User: The target is the damage-inducible protein DinB from Cytophagia: MKERFTRLYEYNIWANNLFVDVLKSNVYKNEKITTLFHHIGNAQLIWLDRITHAEENVPGVWTEGSLPDAIKLVNRSSQRWLDFIYSQEEYEEVIKYKNSKGEAYENRISDILTHVANHGTHHRGQLATLLREEEITPPVSDFIFYVRT

The starting minibinder is: QLAFSDDIDGSDAAYFRVLDIFKEEGWENLTEDELLARLREILSEIYGSPEDVDDAYAEFSDAILAKQRRRRQ

In silico complex, binder last:
Amino acid sequence: MKERFTRLYEYNIWANNLFVDVLKSNVYKNEKITTLFHHIGNAQLIWLDRITHAEENVPGVWTEGSLPDAIKLVNRSSQRWLDFIYSQEEYEEVIKYKNSKGEAYENRISDILTHVANHGTHHRGQLATLLREEEITPPVSDFIFYVRT
Amino acid sequence: QLAFSDDIDGSDAAYFRVLDIFKEEGWENLTEDELLARLREILSEIYGSPEDVDDAYAEFSDAILAKQRRRRQ
């Protein structure tokens, strides 16, 4: 499981970096674009803190920032996730956590790992749509293209 | 009317609706108190219960203030 999750999160970083390059190279008017990219980073750190209870400067779900702020957050949270995956020996451990309403839930680490990567892919799809509406070509970021290189 | 979802992605439609309303109405010239009062009004039209409005307000208010300040720069 470690090797599989490591590869998945390396893909997630690669795909986010393709979007970083496009967002830095273009002027766009729709403020939802930066908001969504920042939200990917918010979610990554929130989910990791639900497991570790040791993350610093954990944002709210919709914490706003500049594009440089979003890039820093996505990079930092992505590296923290790789460090967690590397240090973890078991991936089927059940994690107990509370959502933002204080409601208790339980999930396996493997399902949380899958969700966080899938969440990133979901919002990159939304970003691609918003970029096309601004006549900016989105990057080609499908997982299969990552594995072909 | 919506029920507030407390999962990370359950509030994206509401948050983007709020952003759309503030873009249309203009928000750079509101005081922070006026902005937050308007936010609560908008959330009251989106959500069906005072409890859901309160939960969404707690989640969105800092983000909306931060976004207003950035637009003023």
């Amino acid at each position: 499981m470690k090797e599989r999750f490591t590869r998945l999160y390396e893909y997630n970083i690669w795909a986010n970096n393709l979007f970083v390059d496009v967002l830095k190279s273009n002027v766009y008017k729709n403020e939802k674009i930066t908001t969504l990219f920042h939200h990917i980073g918010n979610a990554q750190l929130i989910w990791l803190d639900r497991i570790t209870h040791a993350e610093e400067n954990v944002p709210g779900v919709w914490t706003e920032g500049s594009l440089p702020d979003a890039i820093k957050l996505v990079n930092r949270s992505s590296q923290r996730w790789l460090d967690f995956i590397y240090s973890q020996e078991e991936y089927e451990e059940v994690i107990k956590y509370k959502n933002s309403k204080g409601e208790a839930y339980e999930n396996r680490i493997s399902d949380i790992l899958t969700h966080v990567a899938n969440h990133g892919t979901h919002h990159r799809g939304q970003l691609a749509t918003l970029l096309r509406e601004e006549e900016i070509t989105p990057p080609v970021s499908d997982f299969i293209f990552y594995v072909r290189t | 009317q919506l029920a507030f979802s407390d999962d990370i992605d359950g509030s994206d439609a509401a948050y983007f609706r709020v952003l759309d309303i503030f873009k249309e109405e203009g928000w750079e010239n509101l005081t922070e108190d006026e902005l937050l009062a308007r936010l609560r009004e908008i959330l009251s039209e989106i959500y069906g219960s005072p409890e859901d409005v309160d939960d969404a307000y707690a989640e969105f208010s800092d983000a909306i203030l931060a976004k207003q300040r950035r637009r003023r720069q």

Expert: All structures and binding changes discussed here are computed predictions, not lab measurements.

User: What does Tyr15→Lys do to the binder?

Expert: Predicted affinity is far lower. In the binder's first helix, Tyr15 rests against the target's Thr35, Trp62 and Glu64 and hydrogen-bonds to Glu64. With lysine, the binder cannot be placed reliably. Its charge might seem to suit Glu64, but a flexible chain probably cannot replace the ring's broad packing surface.

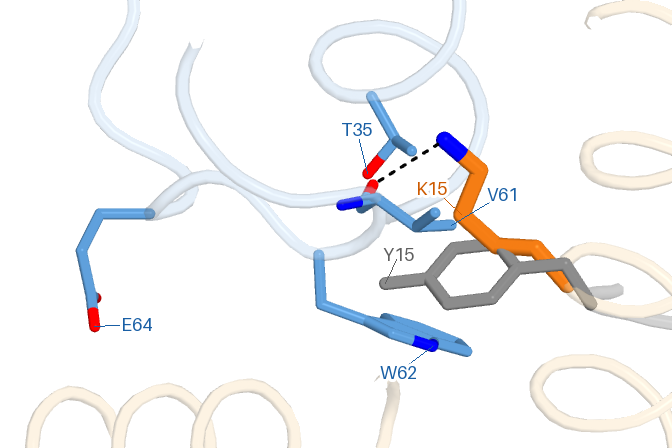
Binder Tyr15→Lys, with the old side chain gray, the new one orange, and target Thr35, Val61, Trp62 and Glu64 blue. Throughout, dashed lines are the polar contacts of just the one model drawn; the text follows the consensus of the predictions, so the two can differ.

User: What about Asp55→Phe?

Expert: The modelled interaction gets stronger. Both side chains pack against target Lys101 from the binder's third helix. Although aspartate has the complementary charge, phenylalanine may cover the hydrocarbon part of the lysine better. This variant becomes the best design so far.

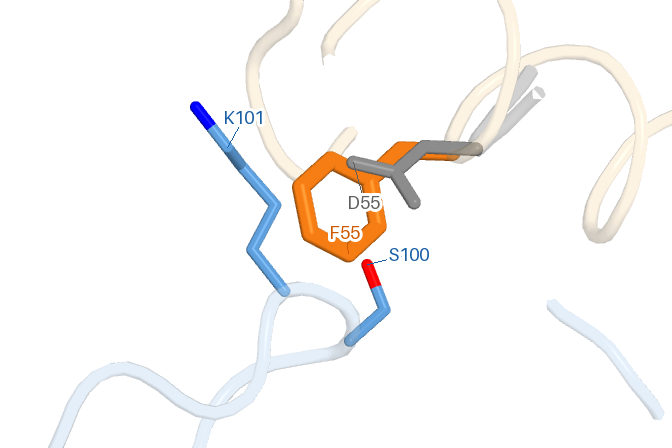
Binder Asp55→Phe beside target Ser100 and Lys101.

User: How do Phe4→Ile, Asp6→Tyr and Asp7→Asn fare together?

Expert: This variant is predicted to bind far worse. In the binder's opening loop, position 4 loses target Lys101, position 6 moves from target Asn99 to His39 and Val61, and position 7 still has no lasting partner. The binder shifts, separating its Ile8 from target Ile46 and Val61, and its Tyr15 from target Thr35. No single mutation can be blamed.

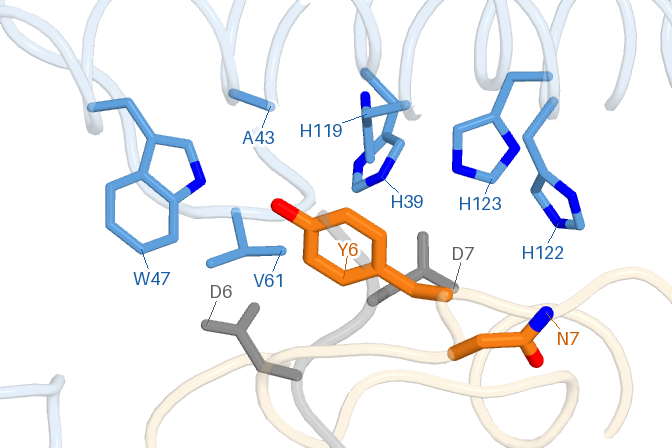
Binder Asp6→Tyr and Asp7→Asn near target His39 and Val61, with the old binder laid onto the new pose.

User: And Phe4→Val, Asp9→Pro and Phe55→Tyr?

Expert: The predicted effect is negative. Binder Tyr55 still lies against target Lys101, but Val4 lacks phenylalanine's contact with that lysine, and Pro9 loses a glancing contact with target His115. The pose moves again, taking binder Ile8 off target Ile46 and Val61. A disturbed loop is a plausible cause, though the mutations are not separated.

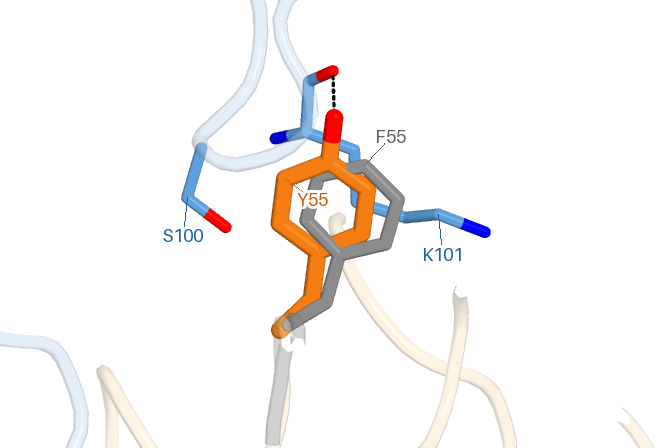
Binder Phe55→Tyr beside target Ser100 and Lys101.

User: What happens with Ser11→Arg, Phe16→Ile and Phe60→Asp?

Expert: The modelled interaction gets much weaker, and no dependable pose emerges. Beforehand, binder Ser11 has no consistent contact, Phe16 sits against target Lys32, Thr35, Leu36 and Trp62, and binder Phe60 also meets that tryptophan. Removing both rings while adding charges probably spoils this hydrophobic patch.

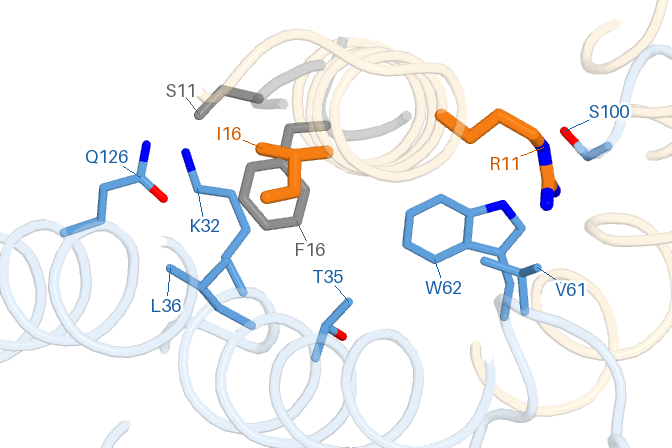
Binder Phe16→Ile and Ser11→Arg with target residues including Lys32, Leu36 and Trp62.

User: What does Ile21→Val do?

Expert: Predicted affinity is about the same. Neither side chain at this first-helix position holds a contact with the target. Binder Asp9 gains hydrogen bonds to target His39 and His123 without evident benefit, and Ile21 stays.

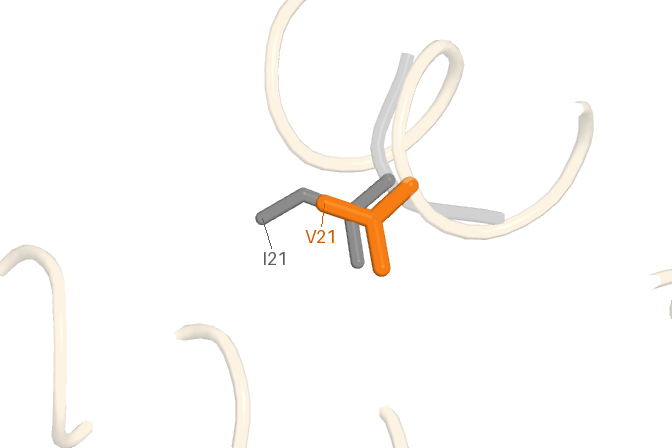
Binder Ile21→Val, with no target residue near enough to draw.

User: And Ser11→Leu?

Expert: It is inferior by the score. Leucine only grazes target Trp62, where serine has no stable partner in this design. Binder Glu59 loses its packing on target Val61, while binder Phe55 gains target Ser100 and binder Asp9 bonds to target His39 and His123. These mixed changes do not clearly explain the decline.

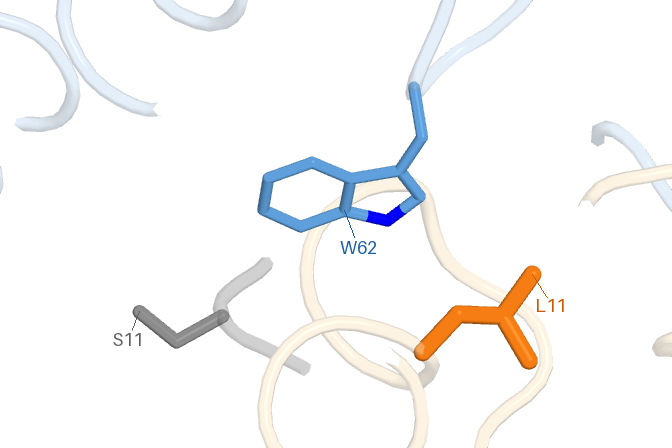
Binder Ser11→Leu near target Trp62, with the old binder laid onto the new pose.

User: How does Ile8→Arg compare?

Expert: It is predicted to bind worse. From the binder's loop, Ile8 nestles against target Ala43, Ile46, Arg50 and Val61, and its backbone hydrogen-bonds to target His115. Arginine makes a hydrogen bond to His115 but none of the packing. This largely nonpolar patch appears to prefer a hydrophobic side chain.

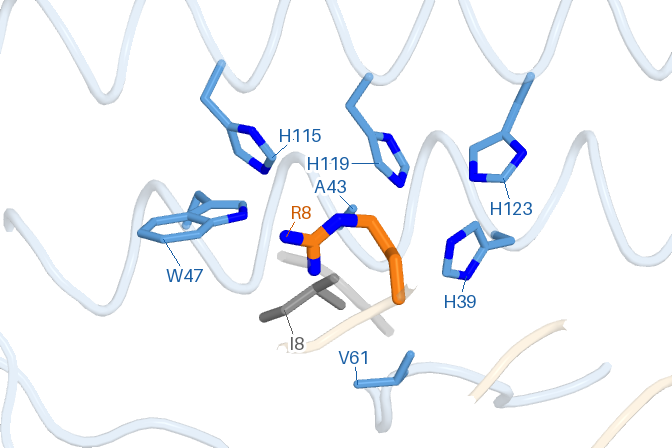
Binder Ile8→Arg among target residues including Ala43, Trp47, Val61 and His115.

User: What about Tyr15→Phe?

Expert: The predicted effect is neutral, so tyrosine stays. Phenylalanine keeps target Trp62 but gives up Thr35 and Glu64, including the hydrogen bond. Elsewhere, binder Asp6 and Asp7 gain hydrogen bonds to target Ser100 and Trp62, respectively, while binder Lys67 and Arg70 lose packing. Set beside the lysine variant, this suggests that the ring matters more than the hydroxyl.

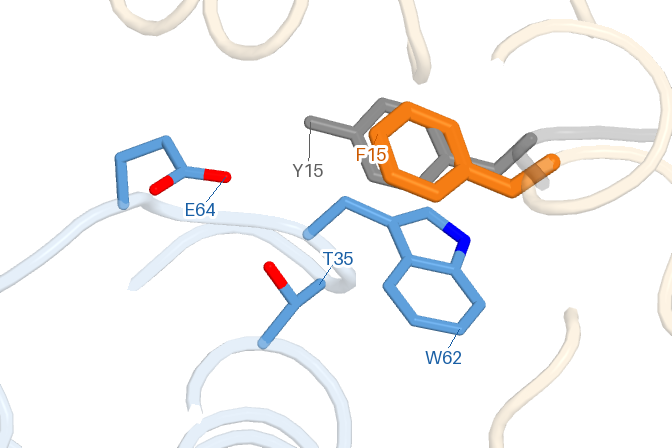
Binder Tyr15→Phe beside target Thr35, Trp62 and Glu64.

User: What comes of Asp6→Ser, Ile8→Gln and Asp52→Glu?

Expert: Predicted affinity is lower. Binder position 6 trades packing on target Asn99 for a hydrogen bond to Lys101, position 8 retains only target Val61, and position 52, in the third helix, loses its salt bridge to Lys101. Binder Arg70 also leaves target Ser66. The result fits a hydrophobic preference at position 8, but the lost bridge could matter too.

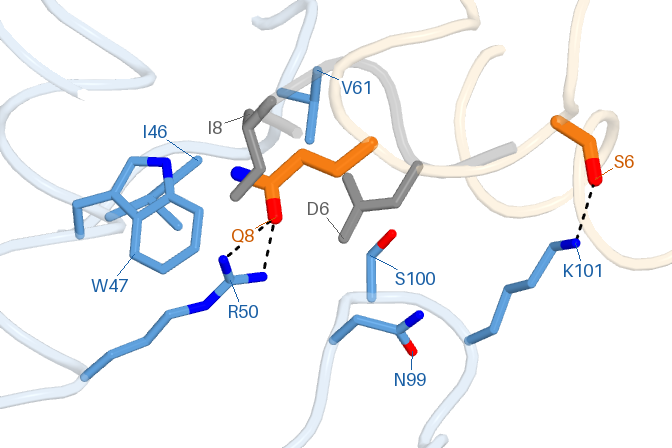
Binder Ile8→Gln and Asp6→Ser with target residues including Ile46, Val61, Asn99 and Lys101.

User: And Asp12→Leu, Trp27→Tyr and Ala63→Pro?

Expert: The modelled interaction gets much stronger, making this the best design so far. In the binder's first helix, Leu12 packs against target Trp62, which aspartate only brushes. Binder Pro63 meets the same tryptophan, as alanine does, and loop position 27 still just skims target Glu31. Binder Phe4 and Asp6 gain hydrogen bonds to target Lys101 and Ser100, respectively, although binder Tyr15, Phe16 and Lys67 each lose some packing. Replacing a charge with a hydrophobic group beside the tryptophan is a plausible benefit, but no mutation is isolated, and all three carry forward.

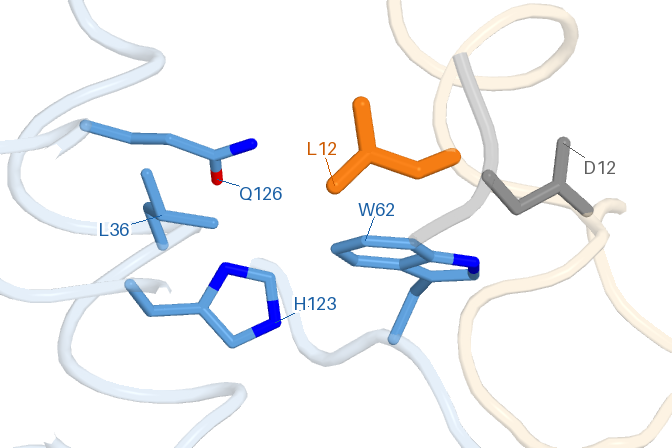
Binder Asp12→Leu near target Leu36, Trp62, His123 and Gln126.

User: From there, what do Asp7→Tyr, Asp9→Gln and Asp20→Tyr do?

Expert: The predicted effect is strongly negative, and the binder's placement becomes uncertain. Binder Asp7 has no regular partner beforehand, but Asp9 hydrogen-bonds to target His39, His119 and His123, and binder Asp20 forms a salt bridge with target Lys32. Losing these polar anchors may be responsible, as may the added bulk.

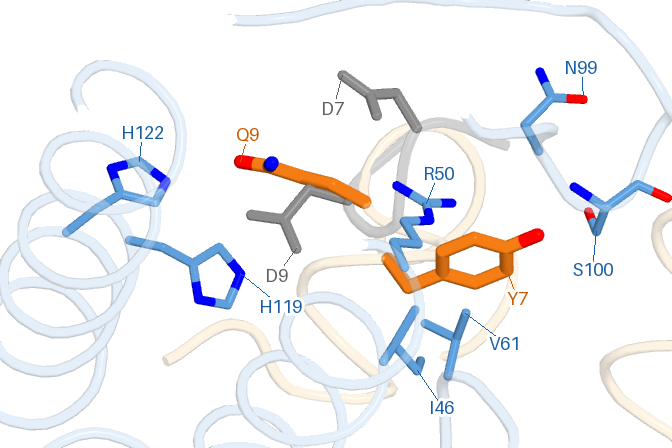
Binder Asp9→Gln and Asp7→Tyr near target Val61, His119 and His122, with the variant laid onto the earlier design's pose.

User: How about Tyr27→Met, Ser44→Ala and Phe55→Arg?

Expert: This variant is far inferior by the score. Binder Arg55 brings a positive charge close to target Lys101, where phenylalanine packs, so repulsion is a likely contributor. Binder Met27 loses the faint contact with target Glu31, and position 44, in the second helix, engages nothing on the target either way. The first helix gains some packing, but binder Phe4 and Asp6 lose their hydrogen bonds to target Lys101 and Ser100.

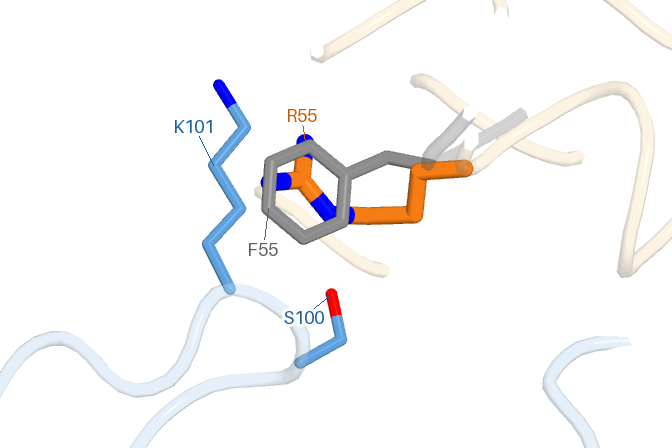
Binder Phe55→Arg beside target Ser100 and Lys101.

User: What does Tyr27→Met do alone?

Expert: Predicted affinity is essentially unchanged, and Tyr27 stays. The light touch on target Glu31 disappears, as do binder Asp6's contacts with target Ser100, at no apparent cost. That points to the other mutations in the previous variant, most plausibly Phe55→Arg.

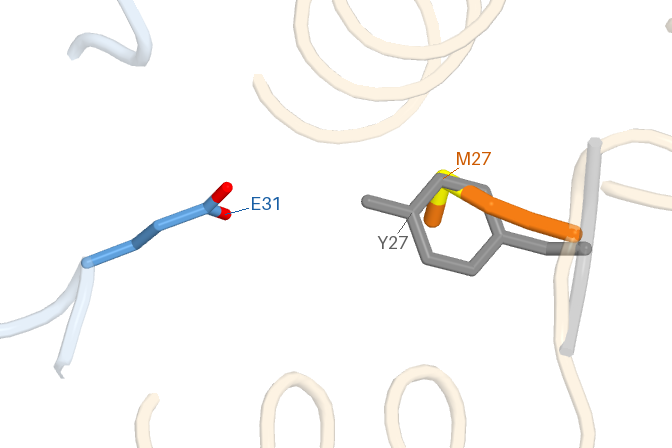
Binder Tyr27→Met near target Glu31.

User: And Asp20→Glu?

Expert: The modelled interaction gets weaker. Glutamate keeps the first helix's salt bridge to target Lys32 and adds packing there, while binder Lys67 gains packing on target Glu31. The contacts do not explain the loss, though the longer chain may be costlier to hold in place.

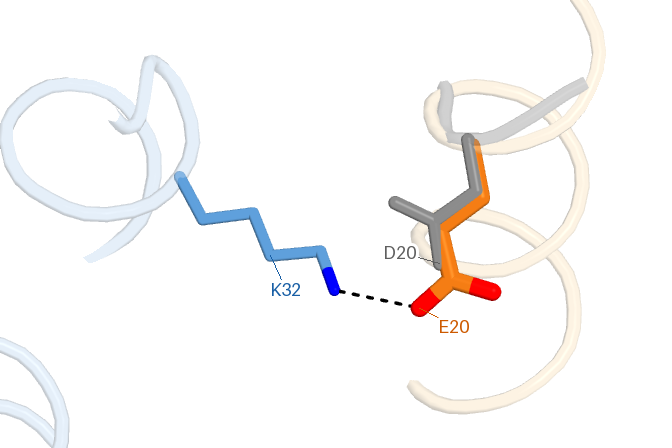
Binder Asp20→Glu beside target Lys32.

User: What is the effect of Phe4→Tyr?

Expert: It is predicted to bind about as well, so Phe4 is kept. Tyrosine still lies against target Lys101, without the backbone hydrogen bond, and binder Glu59 gains a hydrogen bond to target Trp62. Either ring seems to serve, whereas the earlier variants containing isoleucine or valine here lose the lysine contact.

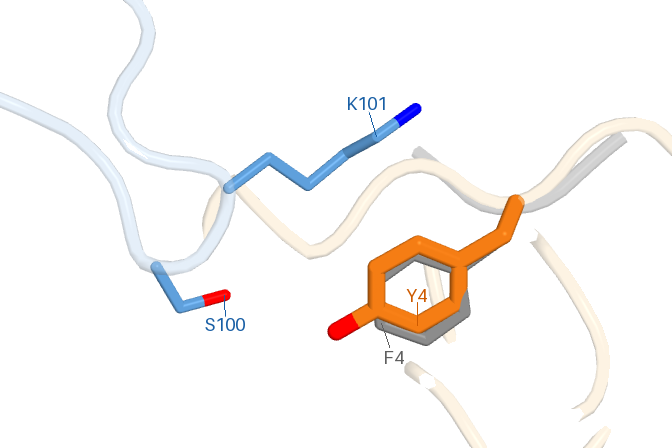
Binder Phe4→Tyr beside target Ser100 and Lys101.

User: How does Lys67→Tyr fare?

Expert: Predicted affinity is much lower. From the binder's third helix, Lys67 forms salt bridges with target Glu31 and Glu64. Tyrosine packs against both, and binder Arg71 adds packing on Glu31, but a neutral ring cannot pair with their charges. This acidic patch appears to need a positive partner.

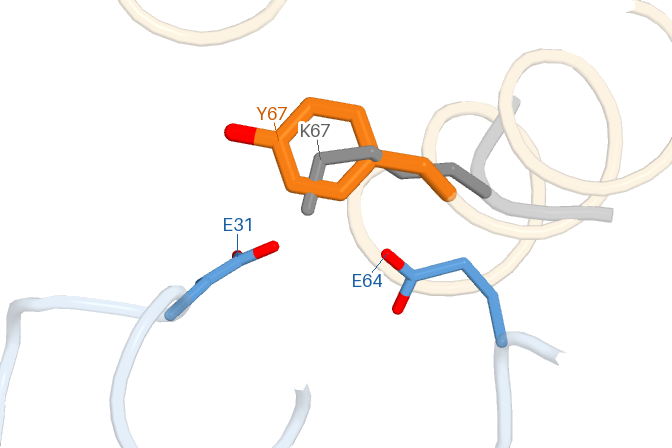
Binder Lys67→Tyr beside target Glu31 and Glu64.

User: Which design is best overall?

Expert: The design carrying Asp12→Leu, Trp27→Tyr, Asp55→Phe and Ala63→Pro is predicted to bind far better than the start, and its interface is modelled with confidence.

Its sequence is: QLAFSDDIDGSLAAYFRVLDIFKEEGYENLTEDELLARLREILSEIYGSPEDVDFAYAEFSDPILAKQRRRRQ

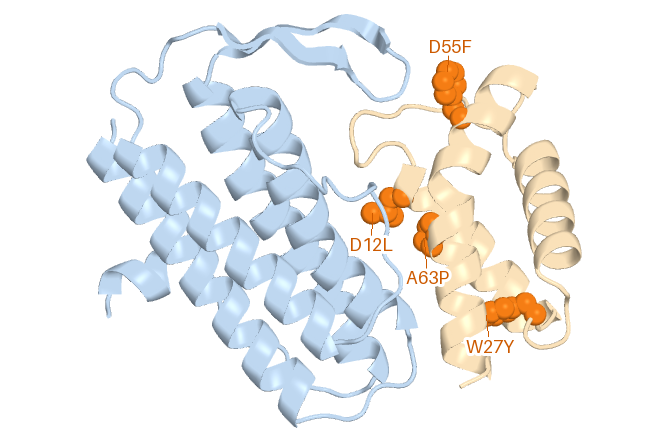
The final complex, with the target pale blue, the binder pale orange and side chains that differ from the start as orange spheres.

User: What does this target want from a binder?

Expert: The predictions favor a hydrophobic surround for target Trp62, supplied by an aromatic ring at binder position 15 together with Leu12, Phe60 and Pro63. Nearby, binder Phe16 covers target Lys32 and Leu36. At target Lys101, they favor rings at binder positions 4 and 55, alongside the Asp52 salt bridge. In the binder's loop, a nonpolar Ile8 suits target Ile46 and Trp47, while binder Asp9 reaches the target's histidine cluster. Charge pairing completes the interface, with binder Asp20 against target Lys32 and binder Lys67 against target Glu31 and Glu64.

The evidence is clearest for binder positions 8, 15, 20, 55 and 67, where single mutations change the outcome. The predictions argue against a positive charge at 8 or 15, and probably at 55, as well as leucine at 11, a longer acid at 20, and trading the charge at 67 for a ring.